Client: This site on a FixH family protein is mostly loops, mixing greasy methionines with exposed backbone and acidic side chains. How does a binder satisfy them all?

The target: MNIKHPARSFVLAQALTLAATFGALAAPEDYTFKIIGSELHQGAGAAITVSPTDLRTNAPASDAVIFTTRLDMAPEGMEGMTTPVEAVASGIPGQYQFKADLAMAGDWRFQIAAKVQGEAETVQGELILGVKP

My 66-residue starting minibinder: ADRRLLRRLEAALARYFPPRDRRYYKRQFARMLRIQARQKPLTPAEEERYFDQFLRYIRRRARRRS

Structure prediction before any mutation:
Amino acid sequence: MNIKHPARSFVLAQALTLAATFGALAAPEDYTFKIIGSELHQGAGAAITVSPTDLRTNAPASDAVIFTTRLDMAPEGMEGMTTPVEAVASGIPGQYQFKADLAMAGDWRFQIAAKVQGEAETVQGELILGVKP
Amino acid sequence: ADRRLLRRLEAALARYFPPRDRRYYKRQFARMLRIQARQKPLTPAEEERYFDQFLRYIRRRARRRS
Repeated sequence: MNIKHPARSFVLAQALTLAATFGALAAPEDYTFKIIGSELHQGAGAAITVSPTDLRTNAPASDAVIFTTRLDMAPEGMEGMTTPVEAVASGIPGQYQFKADLAMAGDWRFQIAAKVQGEAETVQGELILGVKP
Repeated sequence: ADRRLLRRLEAALARYFPPRDRRYYKRQFARMLRIQARQKPLTPAEEERYFDQFLRYIRRRARRRS
């Protein structure tokens, strides 16, 4: 909880403007975030596991540090309805786990920014999580 | 949560849902407000914004039931 400055529409706009890239080195669009595991259900302390995957090699990034997250219900028209995201240990290289209270069923937006070893630019991604009752 | 807001929510829910579903959605709204309030104190204007967003959510749910 971060009082990062108000989690409002401009935060969402930042997440949607992924950096364009040039050059020979890896770029943010060379990665995708994948959801690992079974379907999500509404509840307190839901576990969310993601794997940032290098599209050039199809290998997970086992040396990433996820430093920004946002989880909200913008897909349901409730962009101001956020829930705090807590990073927890996954025990599996290349898999990064979080806990969050998913209080309502429906689609949630999970925005992620990470630093990956060997990459000059921030890797960013956005996932839509389907949360069942 | 503001008692007036909860009465307005009850009235809105009564248009679409039977009593069991109304209790469910009231609980979910109260929980979401608590999650927001734990992050920072809410002004009345912010509570109104969250209420309006939640009305959009329940209307979408009501349409899916039809």

Consultant: Its second and third helices face those loops. Every structure and outcome here comes from computation, with nothing measured.

Client: The first round is Arg31Asp+Leu33Met+Gln53Glu. The binder's Arg31 rests on the target's Ala103, Leu33 has no steady partner, and Gln53 touches the target's Met78 and hydrogen-bonds to Glu79 and the Gly80 backbone. Would ordering this give me a better binder?

Consultant: Yes, a better one by prediction, and it becomes the incumbent. Glu53 keeps only Met78, while Asp31 and Met33 merely graze the target. The binder's Tyr50 gains a bond to the Gly80 backbone, and its Tyr24 settles against the target's Gln42. No single swap can take the credit.

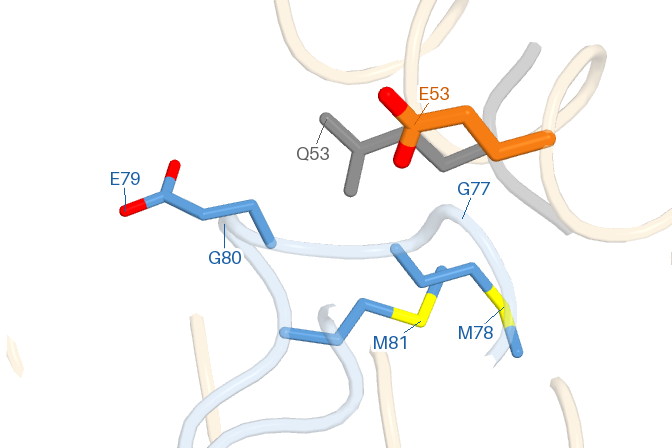
Gln53Glu near Met78, Glu79 and Gly80, with the old side chain gray, the new one orange and target residues blue. Here and below, any dashes link polar atoms that lie close in one sampled model; the discussion ignores those that don't recur across predictions.

Client: Glu53 lies against the target's Met78. Would Glu53Val be expected to raise or lower binding relative to the incumbent?

Consultant: Lower it, most likely. Valine still touches Met78, so the contacts leave this unexplained.

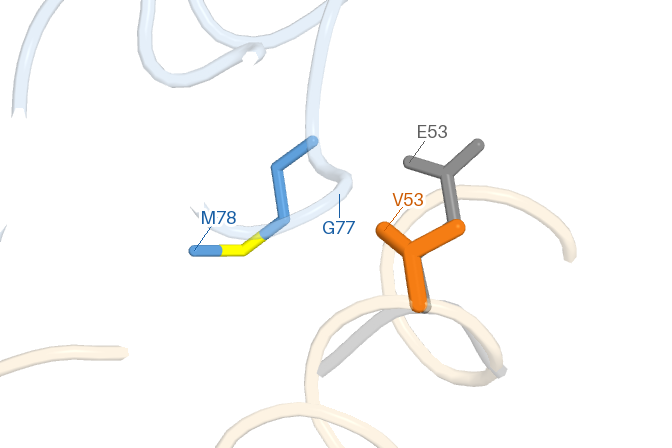
Glu53Val near Gly77 and Met78, with the old binder laid onto the new pose.

Client: In helix two, Gln28 touches the target's Met104, Met32 nestles among Met81, Ala103, Met104 and Trp108, and Ile35 meets Thr83. How would predicted binding shift with Gln28Phe+Met32Glu+Ile35Gln?

Consultant: It would likely weaken sharply, and no reliable pose emerges. Burying a charge in that greasy patch is a plausible cause, though three things change together.

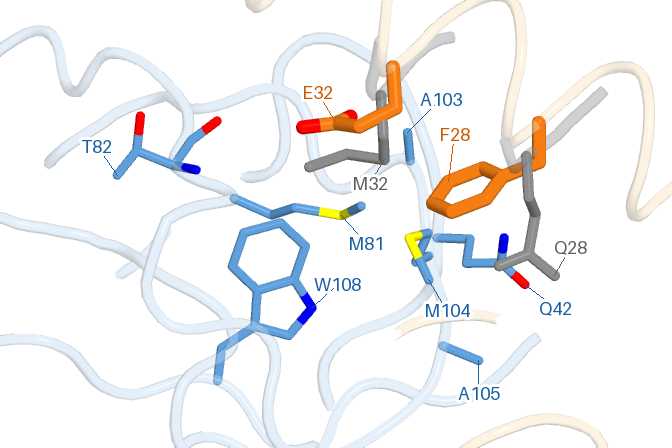
Met32Glu and Gln28Phe, laid onto the earlier pose, near Met81, Met104 and Trp108.

Client: Tyr24 hydrogen-bonds to the target's Gln42, Tyr50 bonds to Gly80 and leans on Met81, and Glu53 touches Met78. Is Tyr24Trp+Tyr50Glu+Glu53Gln bad news?

Consultant: Yes, predicted binding suffers badly, with no dependable placement on the target. Losing both tyrosines may be responsible.

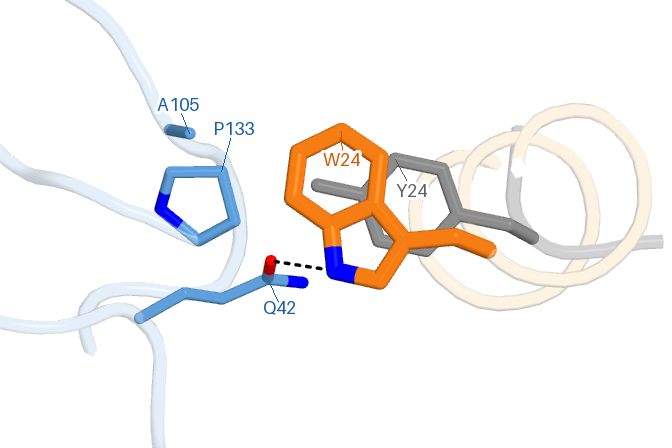
Tyr24Trp near Gln42, Ala105 and Pro133.

Client: Arg61, in helix three, rests on the target's Ala105. Would ordering Arg61Ile get me a better binder?

Consultant: No, an equivalent one is predicted. Isoleucine loses the contact, which suggests it contributes little here.

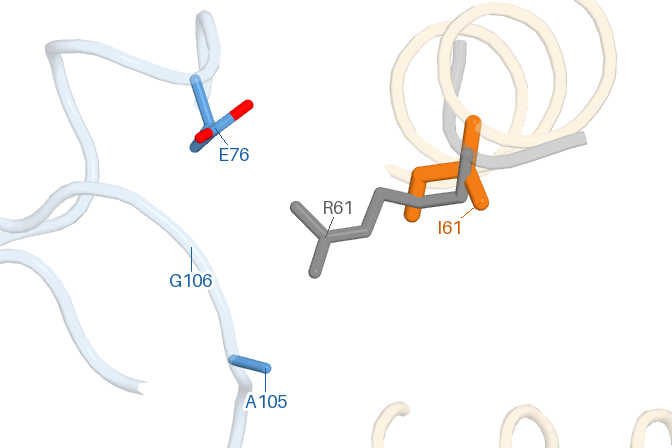
Arg61Ile near Glu76, Ala105 and Gly106.

Client: Would Arg61Lys, at that same Ala105 contact, be predicted to raise or lower binding?

Consultant: Neither, most likely. Lysine keeps the charge but has no steady partner, so the position seems tolerant. Arg61 stays.

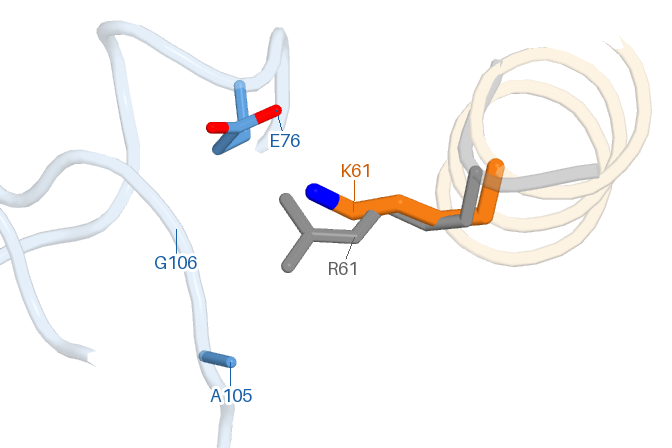
Arg61Lys near Glu76, Ala105 and Gly106.

Client: Phe54, in helix three, presses on the target's Met104. How would modelled binding shift with Phe54Tyr?

Consultant: It would probably strengthen, making this the incumbent. The ring keeps Met104, and the binder's Gln28 gains hydrogen bonds to Gln42 and the Ala105 backbone, though its Gln36 loses one to Thr82. The added hydroxyl shows no target bond of its own, so its help may be indirect.

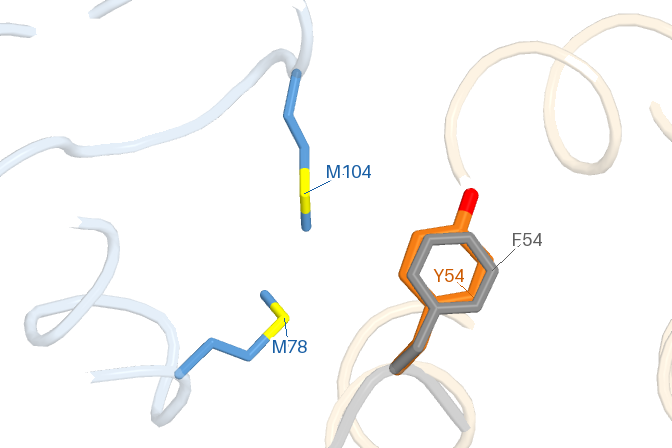
Phe54Tyr near Met78 and Met104.

Client: Asp21 and Arg65 have no steady partners, while Met32 sits in the target's greasy patch. Is Asp21Ser+Met32Ser+Arg65Met bad news?

Consultant: Yes, modelled binding falls steeply. Ser32 reaches only Met81, and the binder's Gln28 loses both hydrogen bonds. An underfilled patch may be part of the reason.

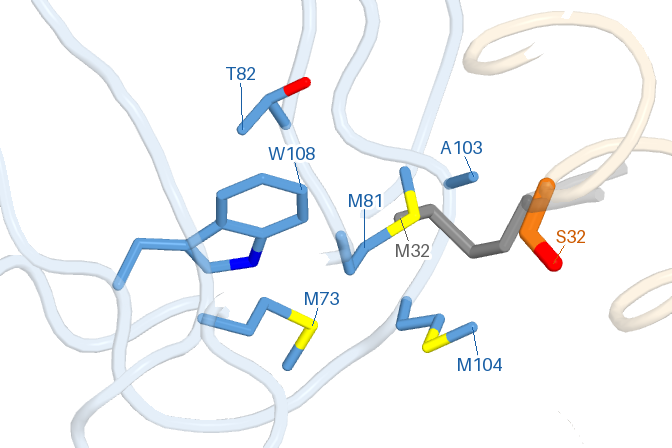
Met32Ser near Met81, Ala103, Met104 and Trp108.

Client: Would ordering Met32Ser alone, at that same patch, give me a better binder?

Consultant: No, a worse one by prediction. Serine touches the target's Met81 and Met104 but misses Ala103 and Trp108, and Gln28's bonds go again. Methionine's reach seems to matter. The drop is smaller than last round's, so the other swaps probably added harm.

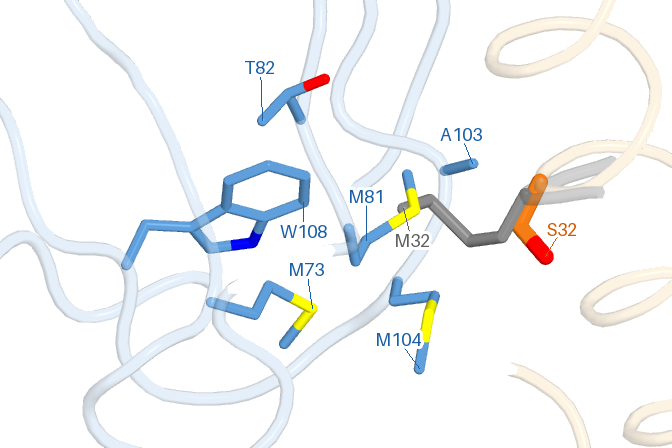
Met32Ser alone near Met81, Ala103, Met104 and Trp108.

Client: Phe29, in helix two, has no steady target contact. Would Phe29Trp be expected to raise or lower binding?

Consultant: Lower it, most likely. Tryptophan just brushes the target's Met81, which the binder's Met33 now packs against, but Met32 loses Trp108 and Gln28 loses its bonds. The larger ring may displace its neighbours.

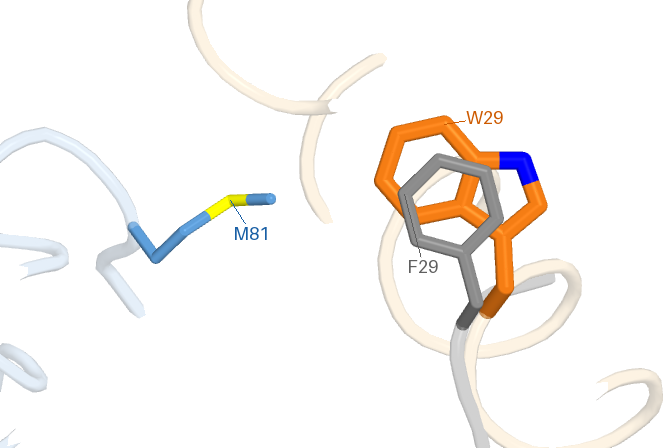
Phe29Trp near Met81.

Client: Lys40 sits in a binder loop with no steady partner. How would computed binding shift with Lys40Arg?

Consultant: It would probably not shift. Arginine keeps the charge and finds no partner either, so Lys40 stays.

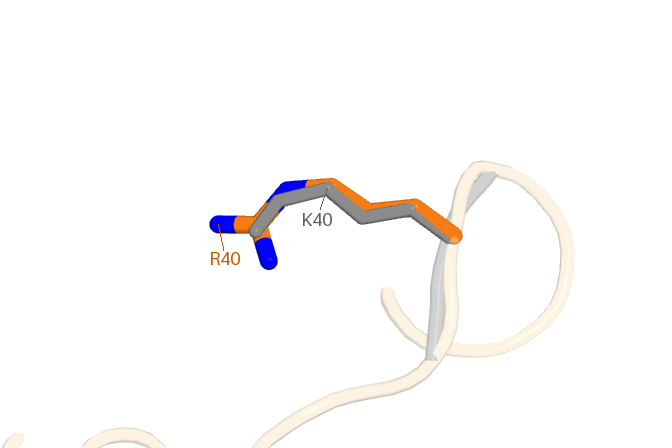
Lys40Arg, with no target residue close enough to draw.

Client: Back to Glu53, against the target's Met78. Is Glu53Met bad news?

Consultant: Yes, binding is expected to suffer, although the Met78 contact survives. Both greasy replacements fare worse, so glutamate's charge may help, perhaps by balancing the binder's many arginines.

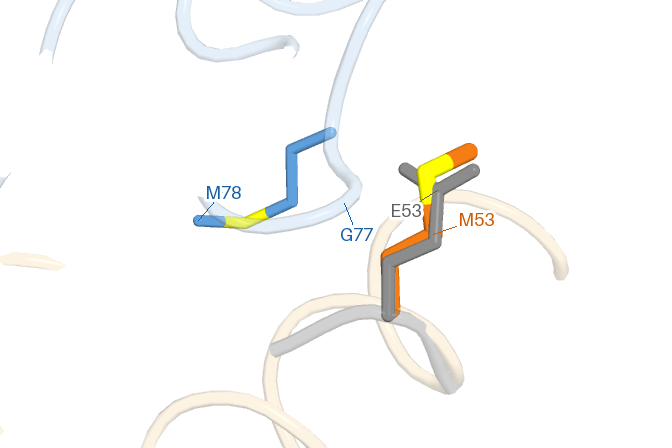
Glu53Met near Gly77 and Met78.

Client: Ala37, in helix two, makes no lasting target contact. Would ordering Ala37Arg give me a better binder?

Consultant: No, an equivalent one is predicted. Arginine engages nothing either, presumably lying outside the interface. Ala37 stays.

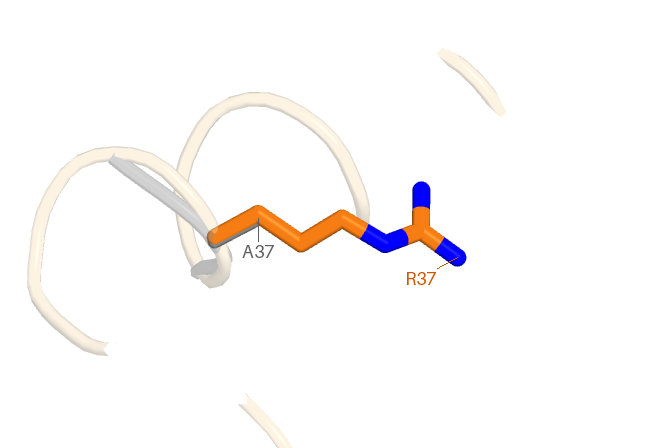
Ala37Arg, with no target residue close enough to draw.

Client: Tyr24 both packs against and hydrogen-bonds to the target's Gln42. Would Tyr24Met be predicted to raise or lower binding?

Consultant: Lower it greatly, most likely. Methionine lets go of Gln42, and the binder's Gln28 and Arg61 lose their hydrogen bonds too. Tyrosine's ring and hydroxyl appear to anchor this edge.

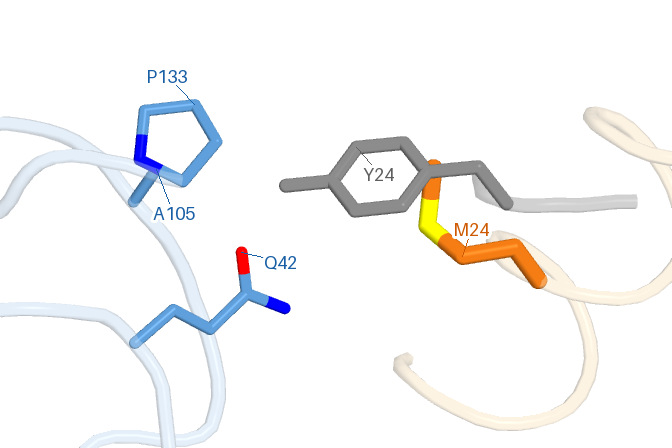
Tyr24Met near Gln42, Ala105 and Pro133.

Client: Tyr50, in helix three, covers the target's Gly80 and Met81 and bonds to the Gly80 backbone. How would predicted binding shift with Tyr50Met?

Consultant: It would likely weaken. Only Met81 remains in contact, while the binder's Met32 loses Trp108 and Gln28 loses its bonds. Glycine leaves backbone exposed, which probably suits a flat ring carrying a hydrogen-bond donor.

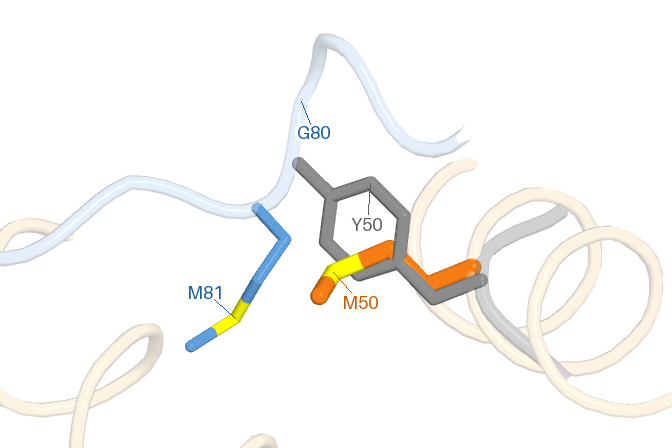
Tyr50Met near Gly80 and Met81.

Client: Gln39, in helix two, bonds to both side chain and backbone of the target's Thr82, and touches Pro84. Is Gln39His bad news?

Consultant: Yes, computed binding suffers. Histidine adds a Thr83 contact but loses the backbone bond, and the binder's Lys40 approaches the target's like-charged Arg70. Glutamine's amide, both donor and acceptor, seems the better match.

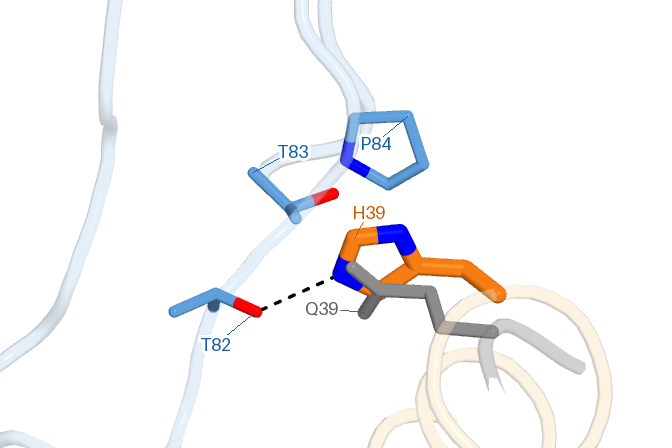
Gln39His near Thr82, Thr83 and Pro84.

Client: Met32 fills the greasy patch, Gln36 touches the target's Met81 and bonds to the Thr82 backbone, and Gln39 holds Thr82 too. Would ordering Met32Val+Gln36His+Gln39Arg give me a better binder?

Consultant: No, a far worse one by prediction. Valine misses Ala103 and Trp108, and both bonds to the Thr82 backbone vanish. Those losses probably add up, but their shares are unknown.

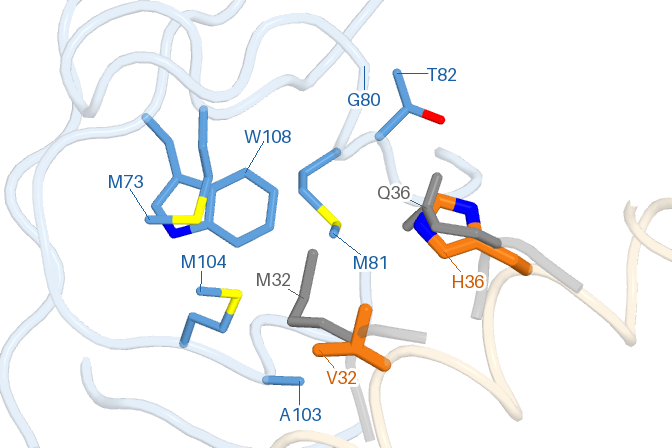
Met32Val and Gln36His near Met81, Thr82, Met104 and Trp108.

Client: Ile35 meets the target's Thr83, Arg60 forms a salt bridge and backbone bond with Glu76, and Arg61 now bonds to the Ala105 backbone. Would Ile35Val+Arg60His+Arg61Tyr be expected to raise or lower binding?

Consultant: Lower it greatly, most likely. Val35 only skims Thr82 and Pro84, His60 loses Glu76, and Tyr61 touches Ala105 without bonding. The binder's Arg64 picks up a Glu76 salt bridge, apparently too little compensation.

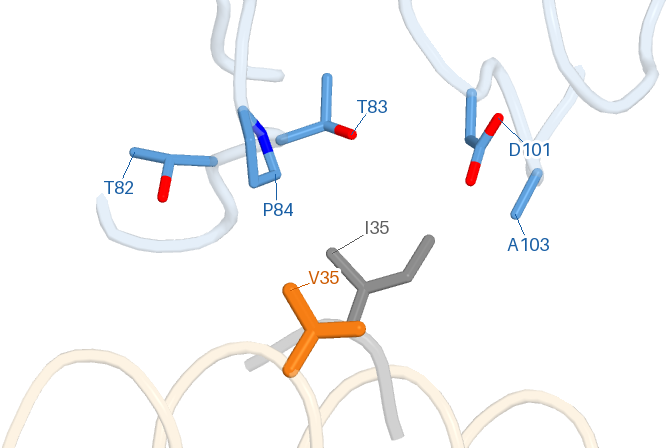
Ile35Val near Thr82, Thr83 and Pro84.

Client: Tyr50 holds the target's Gly80 and Met81, Arg60 holds Glu76, and Arg61 holds Ala105. How would modelled binding shift with Tyr50Arg+Arg60Leu+Arg61Val?

Consultant: It would likely weaken severely. Arg50 keeps only Met81, Leu60 hardly reaches Glu76, and Val61 has no partner. The binder moves and loses the target's Gln42, perhaps because several polar anchors go at once.

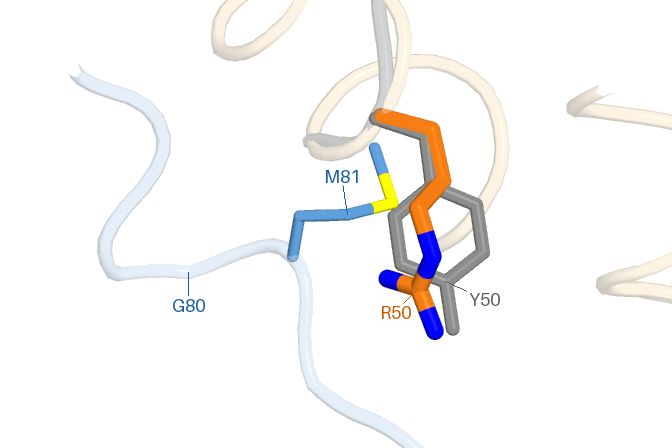
Tyr50Arg near Gly80 and Met81, with the old binder laid onto the new pose.

Client: Which design comes out best overall?

Consultant: The one carrying Arg31Asp+Leu33Met+Gln53Glu+Phe54Tyr, which has a confidently modelled interface and is predicted to bind better than the start.

Its sequence: ADRRLLRRLEAALARYFPPRDRRYYKRQFADMMRIQARQKPLTPAEEERYFDEYLRYIRRRARRRS

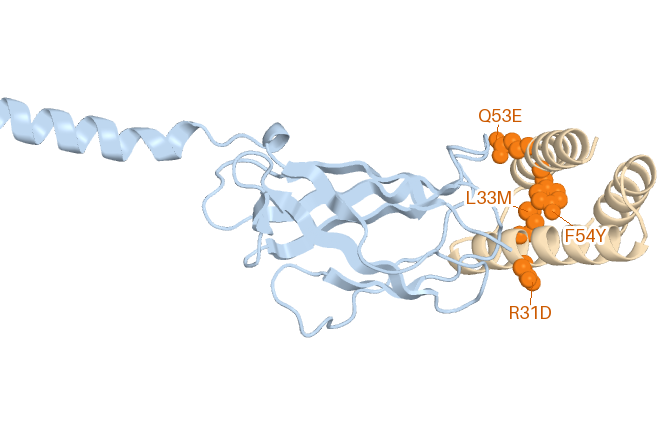
The final complex, target pale blue and binder pale orange, with side chains that differ from the start as orange spheres.

Client: So what does this target want?

Consultant: The predictions favor a greasy centre ringed by hydrogen bonds. On the binder, that means a long hydrophobic Met32 reaching the target's Met81, Ala103, Met104 and Trp108, and tyrosines at 24 for Gln42, 50 for Gly80 and 54 beside Met104. They also favor Gln39 for Thr82, and glutamate over valine or methionine at 53.

The binder's Gln28, Ile35, Gln36 and Arg60 make contacts worth keeping, though none is changed alone, and Tyr57 spans the target's Glu76, Met78, Met104 and Ala105 but goes untested. Binder positions 37, 40 and, before Phe54Tyr, 61 tolerate the single swaps tried. Avoid shrinking position 32, and probably charging it, as well as enlarging 29 or trading the hydrogen-bonding tyrosines for methionine.